# Fitting a nanobody to the helical surface of MJ1213

A protein surface that mixes greasy side chains with charged and polar ones poses a chemical problem. Covering nonpolar groups is usually favorable, but covering their polar neighbors strips away water, a cost that new hydrogen bonds or salt bridges have to repay. MJ1213, an uncharacterized protein from Methanocaldococcus jannaschii, presents such a surface, built largely from helices and loops.

The target sequence is: MKDRKILNEILSNTINELNLNDKKANIKIKIKPLKRKIASISLTNKTIYINKNILPYLSDEEIRFILAHELLHLKYGKYHINEFEEELLFLFPNKEAILINLINKLHQKK

The starting binder is a nanobody of 121 residues: EVQLVESGGGVVQPGGSLRLSCAASGFGVSLAGMYWYRQAAGIERELIASIDFFDNTDYVDSVKGRFTISRDNSENTMYLQMNSLRAEDTGLYYCAAEVLLPRSLELVDYWGQGTLVTVSS

In silico complex, binder last:
């Protein structure tokens, strides 16, 4: 799941699903170590950062969830909490199962 | 607001038992990694027991077979059952949680205030 082409394809599809094509920012993905976050978005840099340490263990659906989650911050900002949650749950009815799997991948068995 | 509140500490004789409680609010204990640490005077804080969201437990060798970590999801509370207590078990006991915040997808650590266990003799 580390193929840059696949990441960009998922990103493009997620932008379409969220109706964000009008915001035609050239949003890009960078992979870097993050200490305590799965991902983040910089609106200034138009960049989604994905945690390098967990990326190899993510499924395509988990990557789609992460990208959608970060793009929803672009779409709604911090004050439209209900709209954020409603659209996220609509796209991912299995959100709780996804979150549990992501927590497990952050902790990695030692 | 996330809070962890320990209780159940006290003074006990060697060979005795105590049960510590860690009541959680602001998150569900079933969706967090939960931990017990202890700190004796002049020593770094030591992880002694953990329980993950799949109920897998782990213990430091010095407490295996004597201490049992558990949680009760209906009471949103984690426990540490401490049996066969020894003088070296004396210290300040902290509960801790690693919580994945759903809005930010950030893993955040929370700590309780600590509860004192004294094994006298």
């Amino acid at each position: 799941m580390k193929d840059r082409k696949i990441l960009n394809e998922i990103l493009s599809n997620t932008i379409n699903e969220l109706n964000l094509n009008d915001k035609k920012a050239n949003i890009k993905i960078k992979i870097k170590p993050l200490k305590r976050k799965i991902a983040s978005i910089s609106l200034t840099n138009k960049t989604i950062y994905i945690n390098k340490n967990i990326l190899p263990y993510l499924s395509d659906e988990e990557i789609r969830f992460i990208l959608a989650h970060e793009l929803l911050h672009l779409k709604y900002g911090k004050y439209h909490i209900n709209e954020f949650e409603e659209e996220l749950l609509f796209l991912f009815p299995n959100k709780e199962a996804i979150l549990i799997n992501l927590i497990n991948k952050l902790h990695q068995k030692k | 607001e996330v809070q962890l509140v320990e209780s159940g500490g006290g003074v006990v004789q060697p060979g005795g038992s105590l049960r510590l409680s860690c009541a959680a609010s602001g998150f569900g204990v079933s969706l967090a990694g939960m931990y017990w640490y202890r700190q004796a005077a002049g020593i770094e804080r030591e992880l002694i027991a953990s329980i993950d969201f799949f109920d897998n437990t782990d213990y430091v060798d010095s407490v295996k077979g004597r201490f049992t970590i558990s949680r009760d999801n209906s009471e949103n509370t984690m426990y540490l059952q401490m049996n066969s207590l020894r003088a070296e078990d004396t210290g300040l006991y902290y509960c801790a949680a690693e919580v994945l915040l759903p809005r930010s997808l950030e893993l955040v650590d929370y700590w309780g205030q600590g509860t004192l266990v004294t094994v006298s003799s």

All structures and effects described here come from computation, not from experiment. Each variant makes one edit to the best design so far and is compared with it. Numbering runs sequentially along each chain and follows no antibody scheme, and CDR1, CDR2 and CDR3 are the nanobody's three variable loops.

## The middle of CDR3 and the edge of CDR1

Given the edit of proline 102 to leucine in CDR3, the model would expect improved binding. The starting design cannot be placed on the target with confidence, so there are no old contacts to compare. The new Leu102 lies against the target's Glu85, Leu88, Lys95 and Leu99, and its backbone hydrogen-bonds to target His69. Leucine may help both by reaching nonpolar surface and by freeing the backbone from proline's ring. The edit is kept.

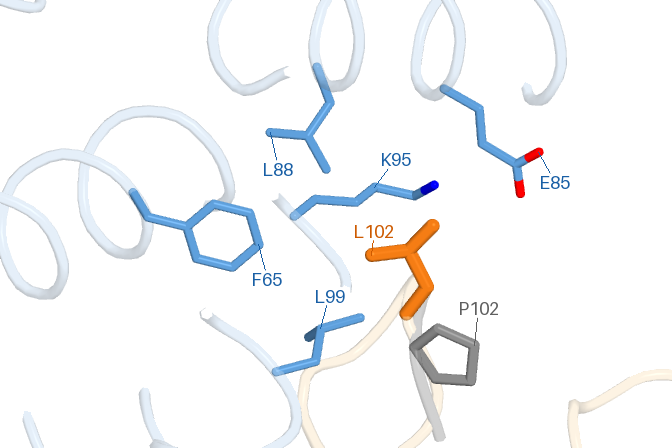
Proline 102 to leucine, with the old side chain in gray, the new one in orange and target Phe65, Glu85, Leu88, Lys95 and Leu99 in blue. Dashes in these pictures mark polar contacts in a single prediction; some don't hold up in repeat predictions, and the text doesn't count them.

In CDR1, glycine 33 to isoleucine gives a predicted hold that is neither firmer nor looser than that of the best design so far. Glycine has no lasting contact, whereas isoleucine touches the target's Ile103 and His107. Elsewhere, gains such as a salt bridge from binder Arg103 to target Glu85 come with lost packing by binder Leu102 and Leu105. These shifts may cancel, and the edit is set aside.

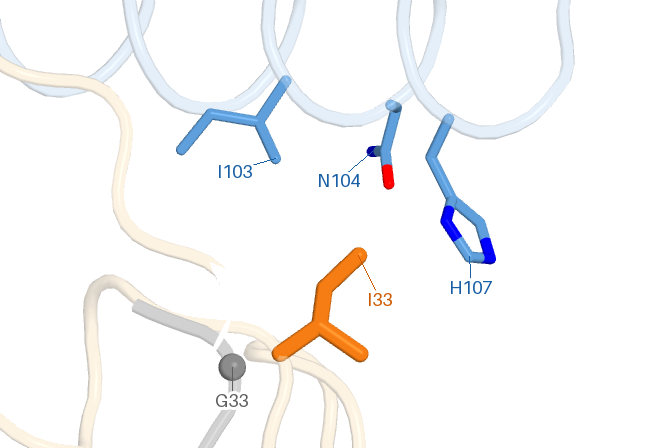
Glycine 33 to isoleucine, beside target Ile103, Asn104 and His107.

The variant with arginine 103 to tyrosine in CDR3 wins slightly on predicted affinity. Arginine bonds through its backbone to the target's His69 and His73, hydrogen-bonds to the backbone of Lys78 and rests on Ile81. Tyrosine preserves these contacts, adds hydrogen bonds to target His73 and the Gly77 backbone, and also lies against His73, Gly77, Lys78 and Phe84. Its ring and hydroxyl seem to suit this partly polar niche a little better, and it is carried forward.

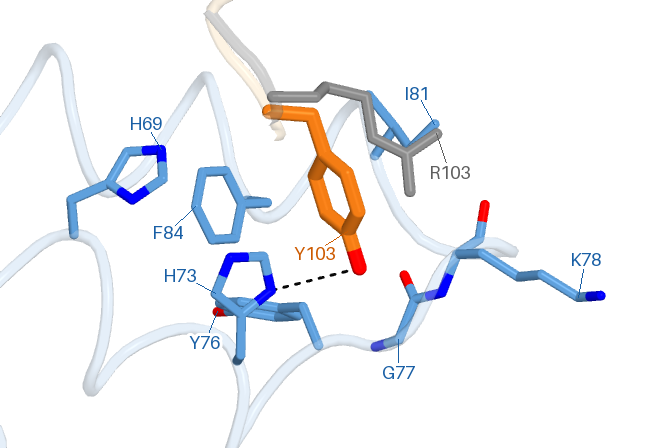
Arginine 103 to tyrosine, among target His69, His73, Gly77, Lys78, Ile81 and Phe84.

## Charge and shape along CDR3

The binder with aspartate 109 to tyrosine is predicted to underperform the best design so far by a small margin. Aspartate forms a salt bridge with target Arg36, while the uncharged tyrosine finds no stable partner. Losing the charge pair is a likely cause, although some other contacts also shift. Aspartate stays.

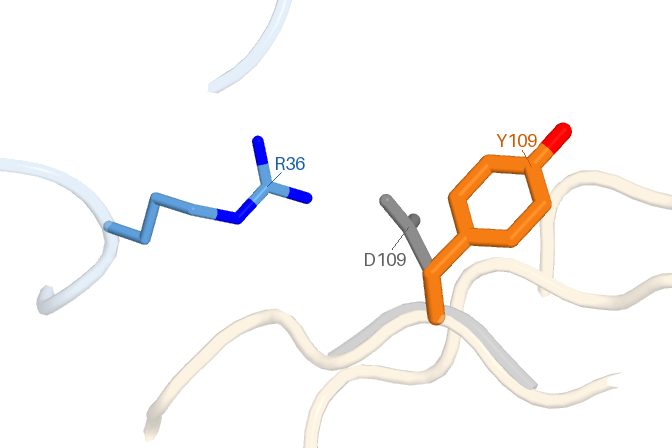
Aspartate 109 to tyrosine, with target Arg36.

With leucine 102 to isoleucine, modelled affinity probably stays level. Isoleucine, which branches closer to the backbone, keeps the bond to target His69 and the packing against Glu85 and Leu99, but misses Leu88 and Lys95. Changes elsewhere, including a salt bridge from binder Glu98 to target Lys110, may compensate. Leucine is retained.

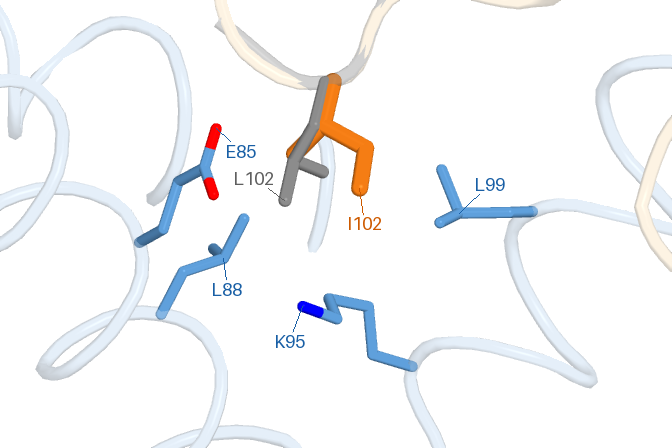
Leucine 102 to isoleucine, near target Glu85, Leu88, Lys95 and Leu99.

The computed affinity of the variant with aspartate 109 to glutamine comes out behind. Glutamine is polar but neutral, and it only grazes target Arg36, while binder Leu105 slips away from target Ile38 and Phe65. Two very different replacements both lose the salt bridge and both fare worse, which suggests that the negative charge matters. Asp109 remains.

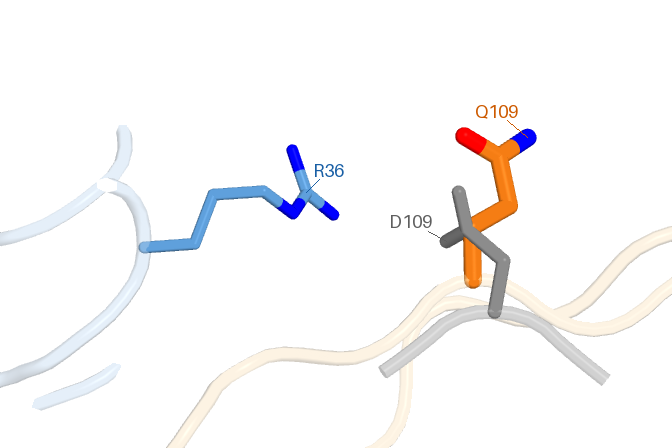
Aspartate 109 to glutamine, with target Arg36.

Given tyrosine 103 to histidine, the model would expect essentially unaltered binding. The smaller ring still meets the target's His73, Ile81 and Phe84, and the backbone bonds to His69 and His73 survive. Tyrosine's other hydrogen bonds disappear, so they seem to add little net benefit, perhaps because water can satisfy the same groups. Tyrosine stays.

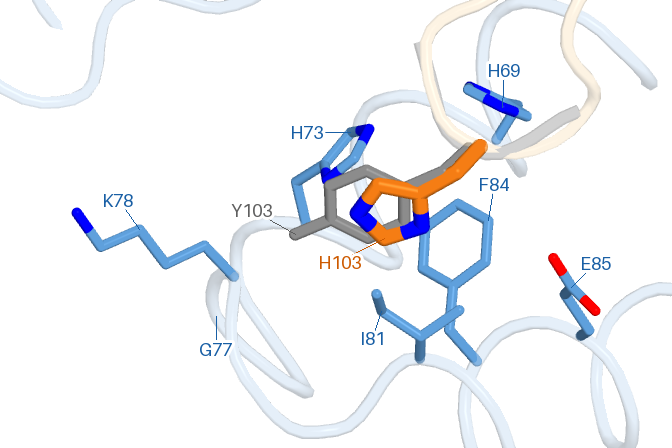
Tyrosine 103 to histidine, among target His69, His73, Gly77, Lys78, Ile81 and Phe84.

## Where CDR1 and CDR2 face the target

Glycine 33 to isoleucine is tried again, now with Tyr103 in the binder, and the predicted hold is slightly firmer. Isoleucine reaches target His107 where glycine has no regular partner, and binder Phe53 gains contact with target Ile100. This time no contacts are lost elsewhere, which may explain the difference. An edit's value can depend on the rest of the design, and Ile33 is now adopted.

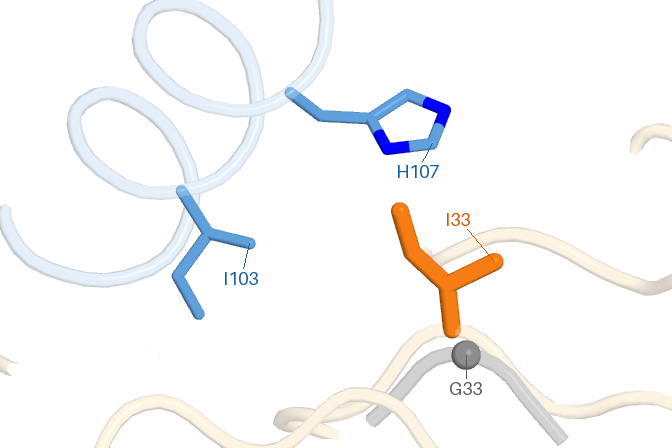
Glycine 33 to isoleucine, beside target Ile103 and His107.

Against the best design so far, the variant with phenylalanine 53 to leucine in CDR2 wins by a wide margin on predicted affinity. Both side chains touch the target's Ile100 and Ile103, but leucine also reaches Asn104. In addition, binder Phe54 settles against that asparagine and binder Leu107 against target Lys110. A plausible reading is that the smaller, branched side chain lets the binder sit more snugly on the helix than a rigid ring does. Leu53 is kept.

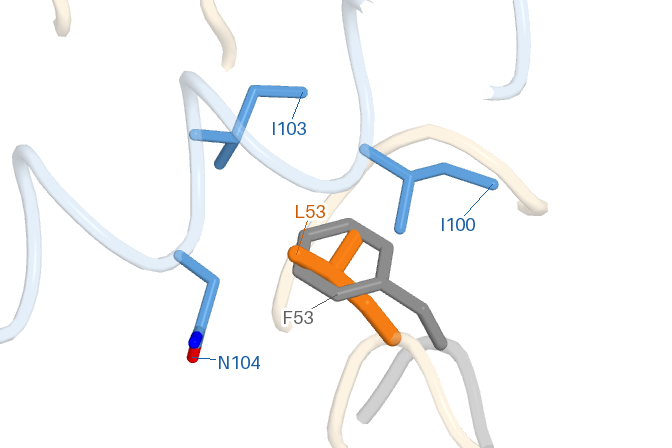
Phenylalanine 53 to leucine, with target Ile100, Ile103 and Asn104.

The binder with glycine 28 to lysine in CDR1 is expected to outbind the best design so far, though only slightly. Glycine makes no consistent contact, while the long, positive lysine forms a salt bridge with target Glu96. Water often screens such pairs at a protein surface, which would fit the modest gain. Lys28 is carried forward.

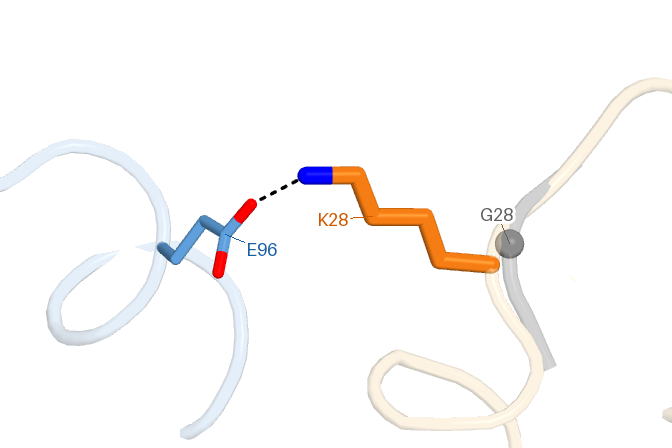
Glycine 28 to lysine, with target Glu96.

## CDR3 beside the target's histidines

With tyrosine 103 to serine, predicted affinity sinks below that of the best design so far. Serine gives up tyrosine's whole network around target His69, His73, Ile81 and Phe84, and instead touches His80 and bonds to it through the backbone. Neighboring binder Leu102 also loses target Glu85 and Leu99, suggesting that the loop shifts. Tyrosine is retained.

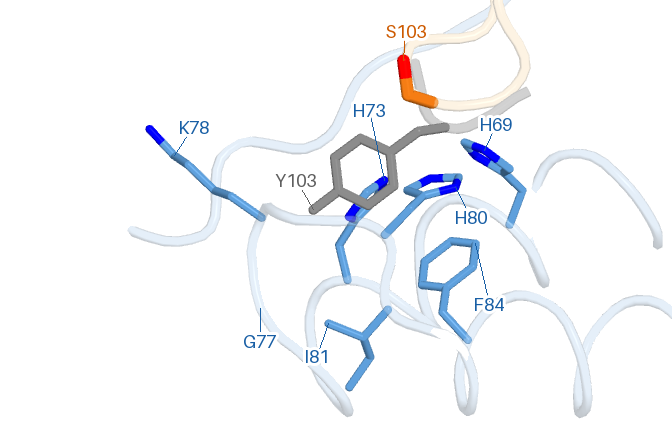
Tyrosine 103 to serine, among target His69, His73, His80, Ile81 and Phe84.

## Along the target's helix from Glu96 to Asn104

The computed affinity of the variant with leucine 53 to histidine comes out far behind. Histidine still touches target Ile100 and Ile103 and even hydrogen-bonds to Asn104. However, binder Phe54 loses that asparagine, binder Leu100 loses target Ile38, and the bridge from binder Glu98 to target Lys110 breaks. Both rings tried here do much worse than leucine, which points to shape, and burying a polar ring against isoleucines may add a cost. Leucine stays.

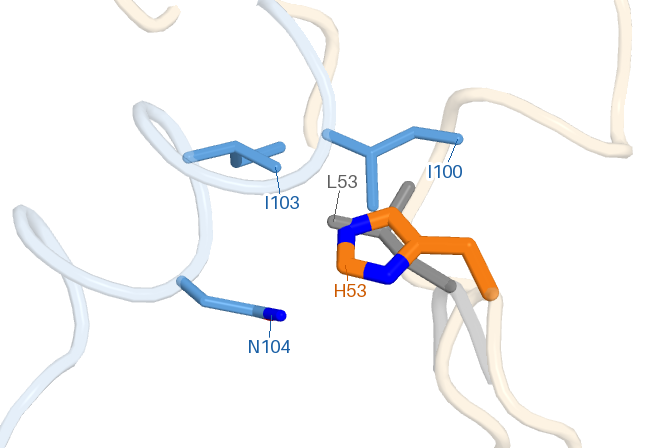
Leucine 53 to histidine, with target Ile100, Ile103 and Asn104.

Given phenylalanine 54 to glycine in CDR2, the model would expect diminished binding. The ring covers target Ile100 and Asn104, and glycine has no side chain with which to do so. Binder Leu53 also loses its contact with that asparagine, so the two neighbors may support each other's packing. The edit is dropped.

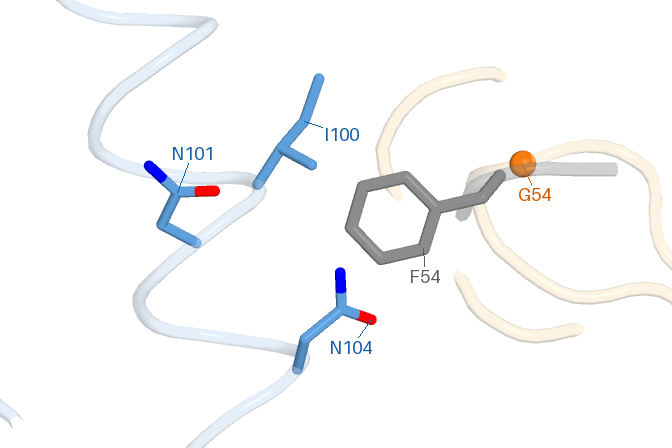
Phenylalanine 54 to glycine, near target Ile100, Asn101 and Asn104.

Judged against the best design so far, the variant with phenylalanine 54 to leucine has a looser predicted hold. Leucine no longer rests on target Ile100 and only brushes Asn104, which binder Leu53 again loses. Being nonpolar is apparently not enough, and the ring's breadth or reach seems to count. The same exchange that helps at position 53 hurts one residue along, so Phe54 remains.

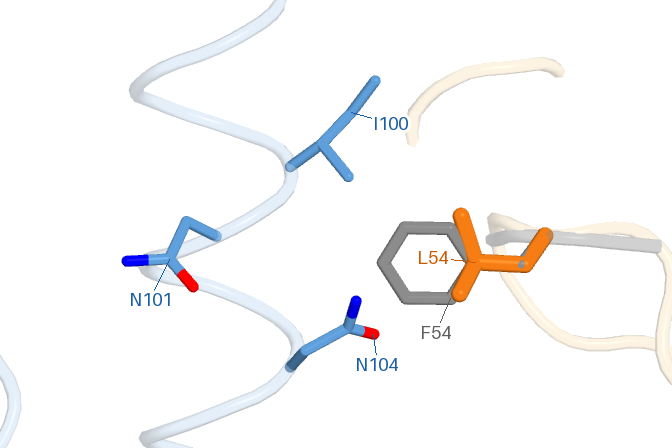
Phenylalanine 54 to leucine, near target Ile100, Asn101 and Asn104.

The variant with serine 30 to phenylalanine in CDR1 ties on predicted affinity. Serine just skims target Ile100, whereas phenylalanine leans on target Glu96, which loses its salt bridge with binder Lys28. One interaction appears to be traded for another at the same target residue, and serine is kept.

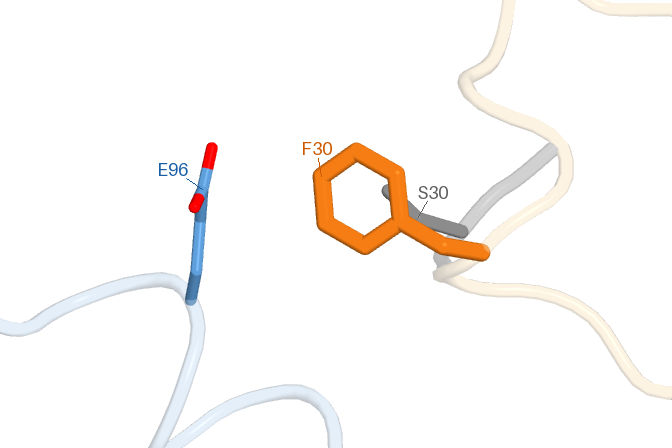
Serine 30 to phenylalanine, with target Glu96.

## CDR3 and the target's loop around Lys78

The binder with tyrosine 103 to glutamate is predicted to match the best design so far. Glutamate keeps a backbone bond to target His73 but leaves Ile81 and Phe84 for Tyr79 and His80. Binder Leu102 follows, exchanging target Glu85, Leu88 and Leu99 for packing and a backbone bond with His80. The loop seems to have a second, comparable way to sit. With nothing gained, tyrosine stays.

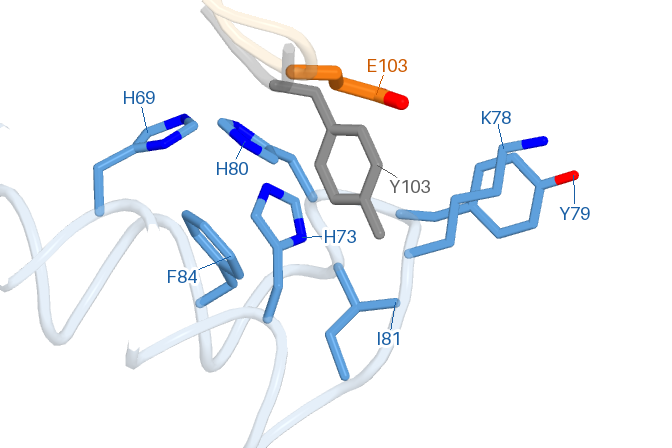
Tyrosine 103 to glutamate, among target His69, His73, Tyr79, His80, Ile81 and Phe84.

With tyrosine 103 to asparagine, modelled affinity probably stays level. The ring's packing is gone, but asparagine keeps the backbone bond to target His73, touches His80 and hydrogen-bonds to the backbones of Lys78 and His80. Binder Leu102 again gains a backbone bond to target His80 while losing Glu85 and Leu88. Histidine, glutamate and asparagine all retain the bond to target His73 that serine loses, which may be why they keep pace with tyrosine. The edit is not adopted.

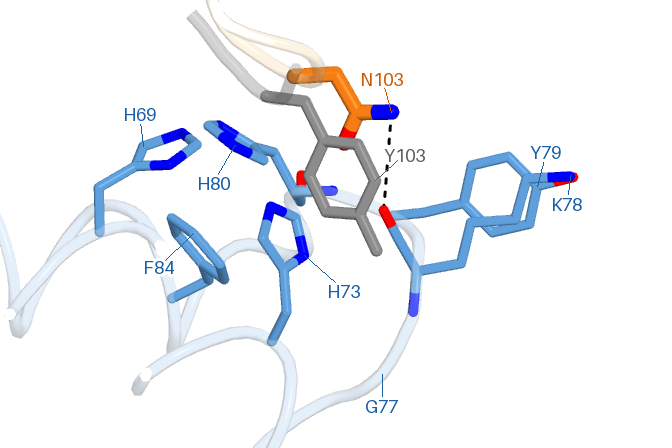
Tyrosine 103 to asparagine, among target His69, His73, Lys78, Tyr79 and His80.

## The whole interface

The best design overall combines proline 102 to leucine, arginine 103 to tyrosine, glycine 33 to isoleucine, phenylalanine 53 to leucine and glycine 28 to lysine. It is predicted to bind far better than the start, and its interface is modelled with confidence.

Its sequence is: EVQLVESGGGVVQPGGSLRLSCAASGFKVSLAIMYWYRQAAGIERELIASIDLFDNTDYVDSVKGRFTISRDNSENTMYLQMNSLRAEDTGLYYCAAEVLLLYSLELVDYWGQGTLVTVSS

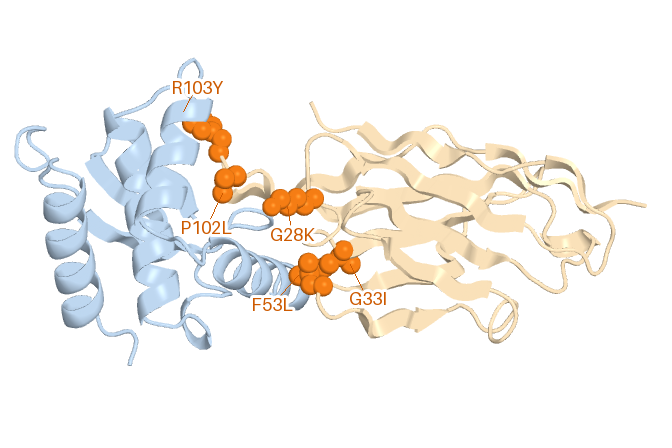
The whole final complex, with the target in pale blue, the binder in pale orange and the side chains that differ from the start as orange spheres.

Along the target's helix bearing Ile100, Ile103 and Asn104, the predictions favor nonpolar side chains of particular shapes: leucine at binder position 53 and phenylalanine at 54. Smaller benefits come from isoleucine at 33, against target His107, and lysine at 28, opposite target Glu96.

In CDR3, they favor leucine or isoleucine at 102 and a negative aspartate at 109, facing target Arg36. Position 103 is more tolerant, accepting tyrosine, histidine, glutamate or asparagine, each with a backbone bond to target His73. Binder Glu98 also pairs with target Arg36 and Lys110, and binder Leu105 and Leu107 bond to the target's backbone at Ile38 and Arg36, though no variant tests their worth.

The predictions argue against proline at 102, serine or, more mildly, arginine at 103, and neutral replacements at 109. In CDR2 they discourage shrinking the ring at 54 and, most strongly, placing phenylalanine or histidine at 53, where even a new hydrogen bond does not make up for what appears to be a poorer fit.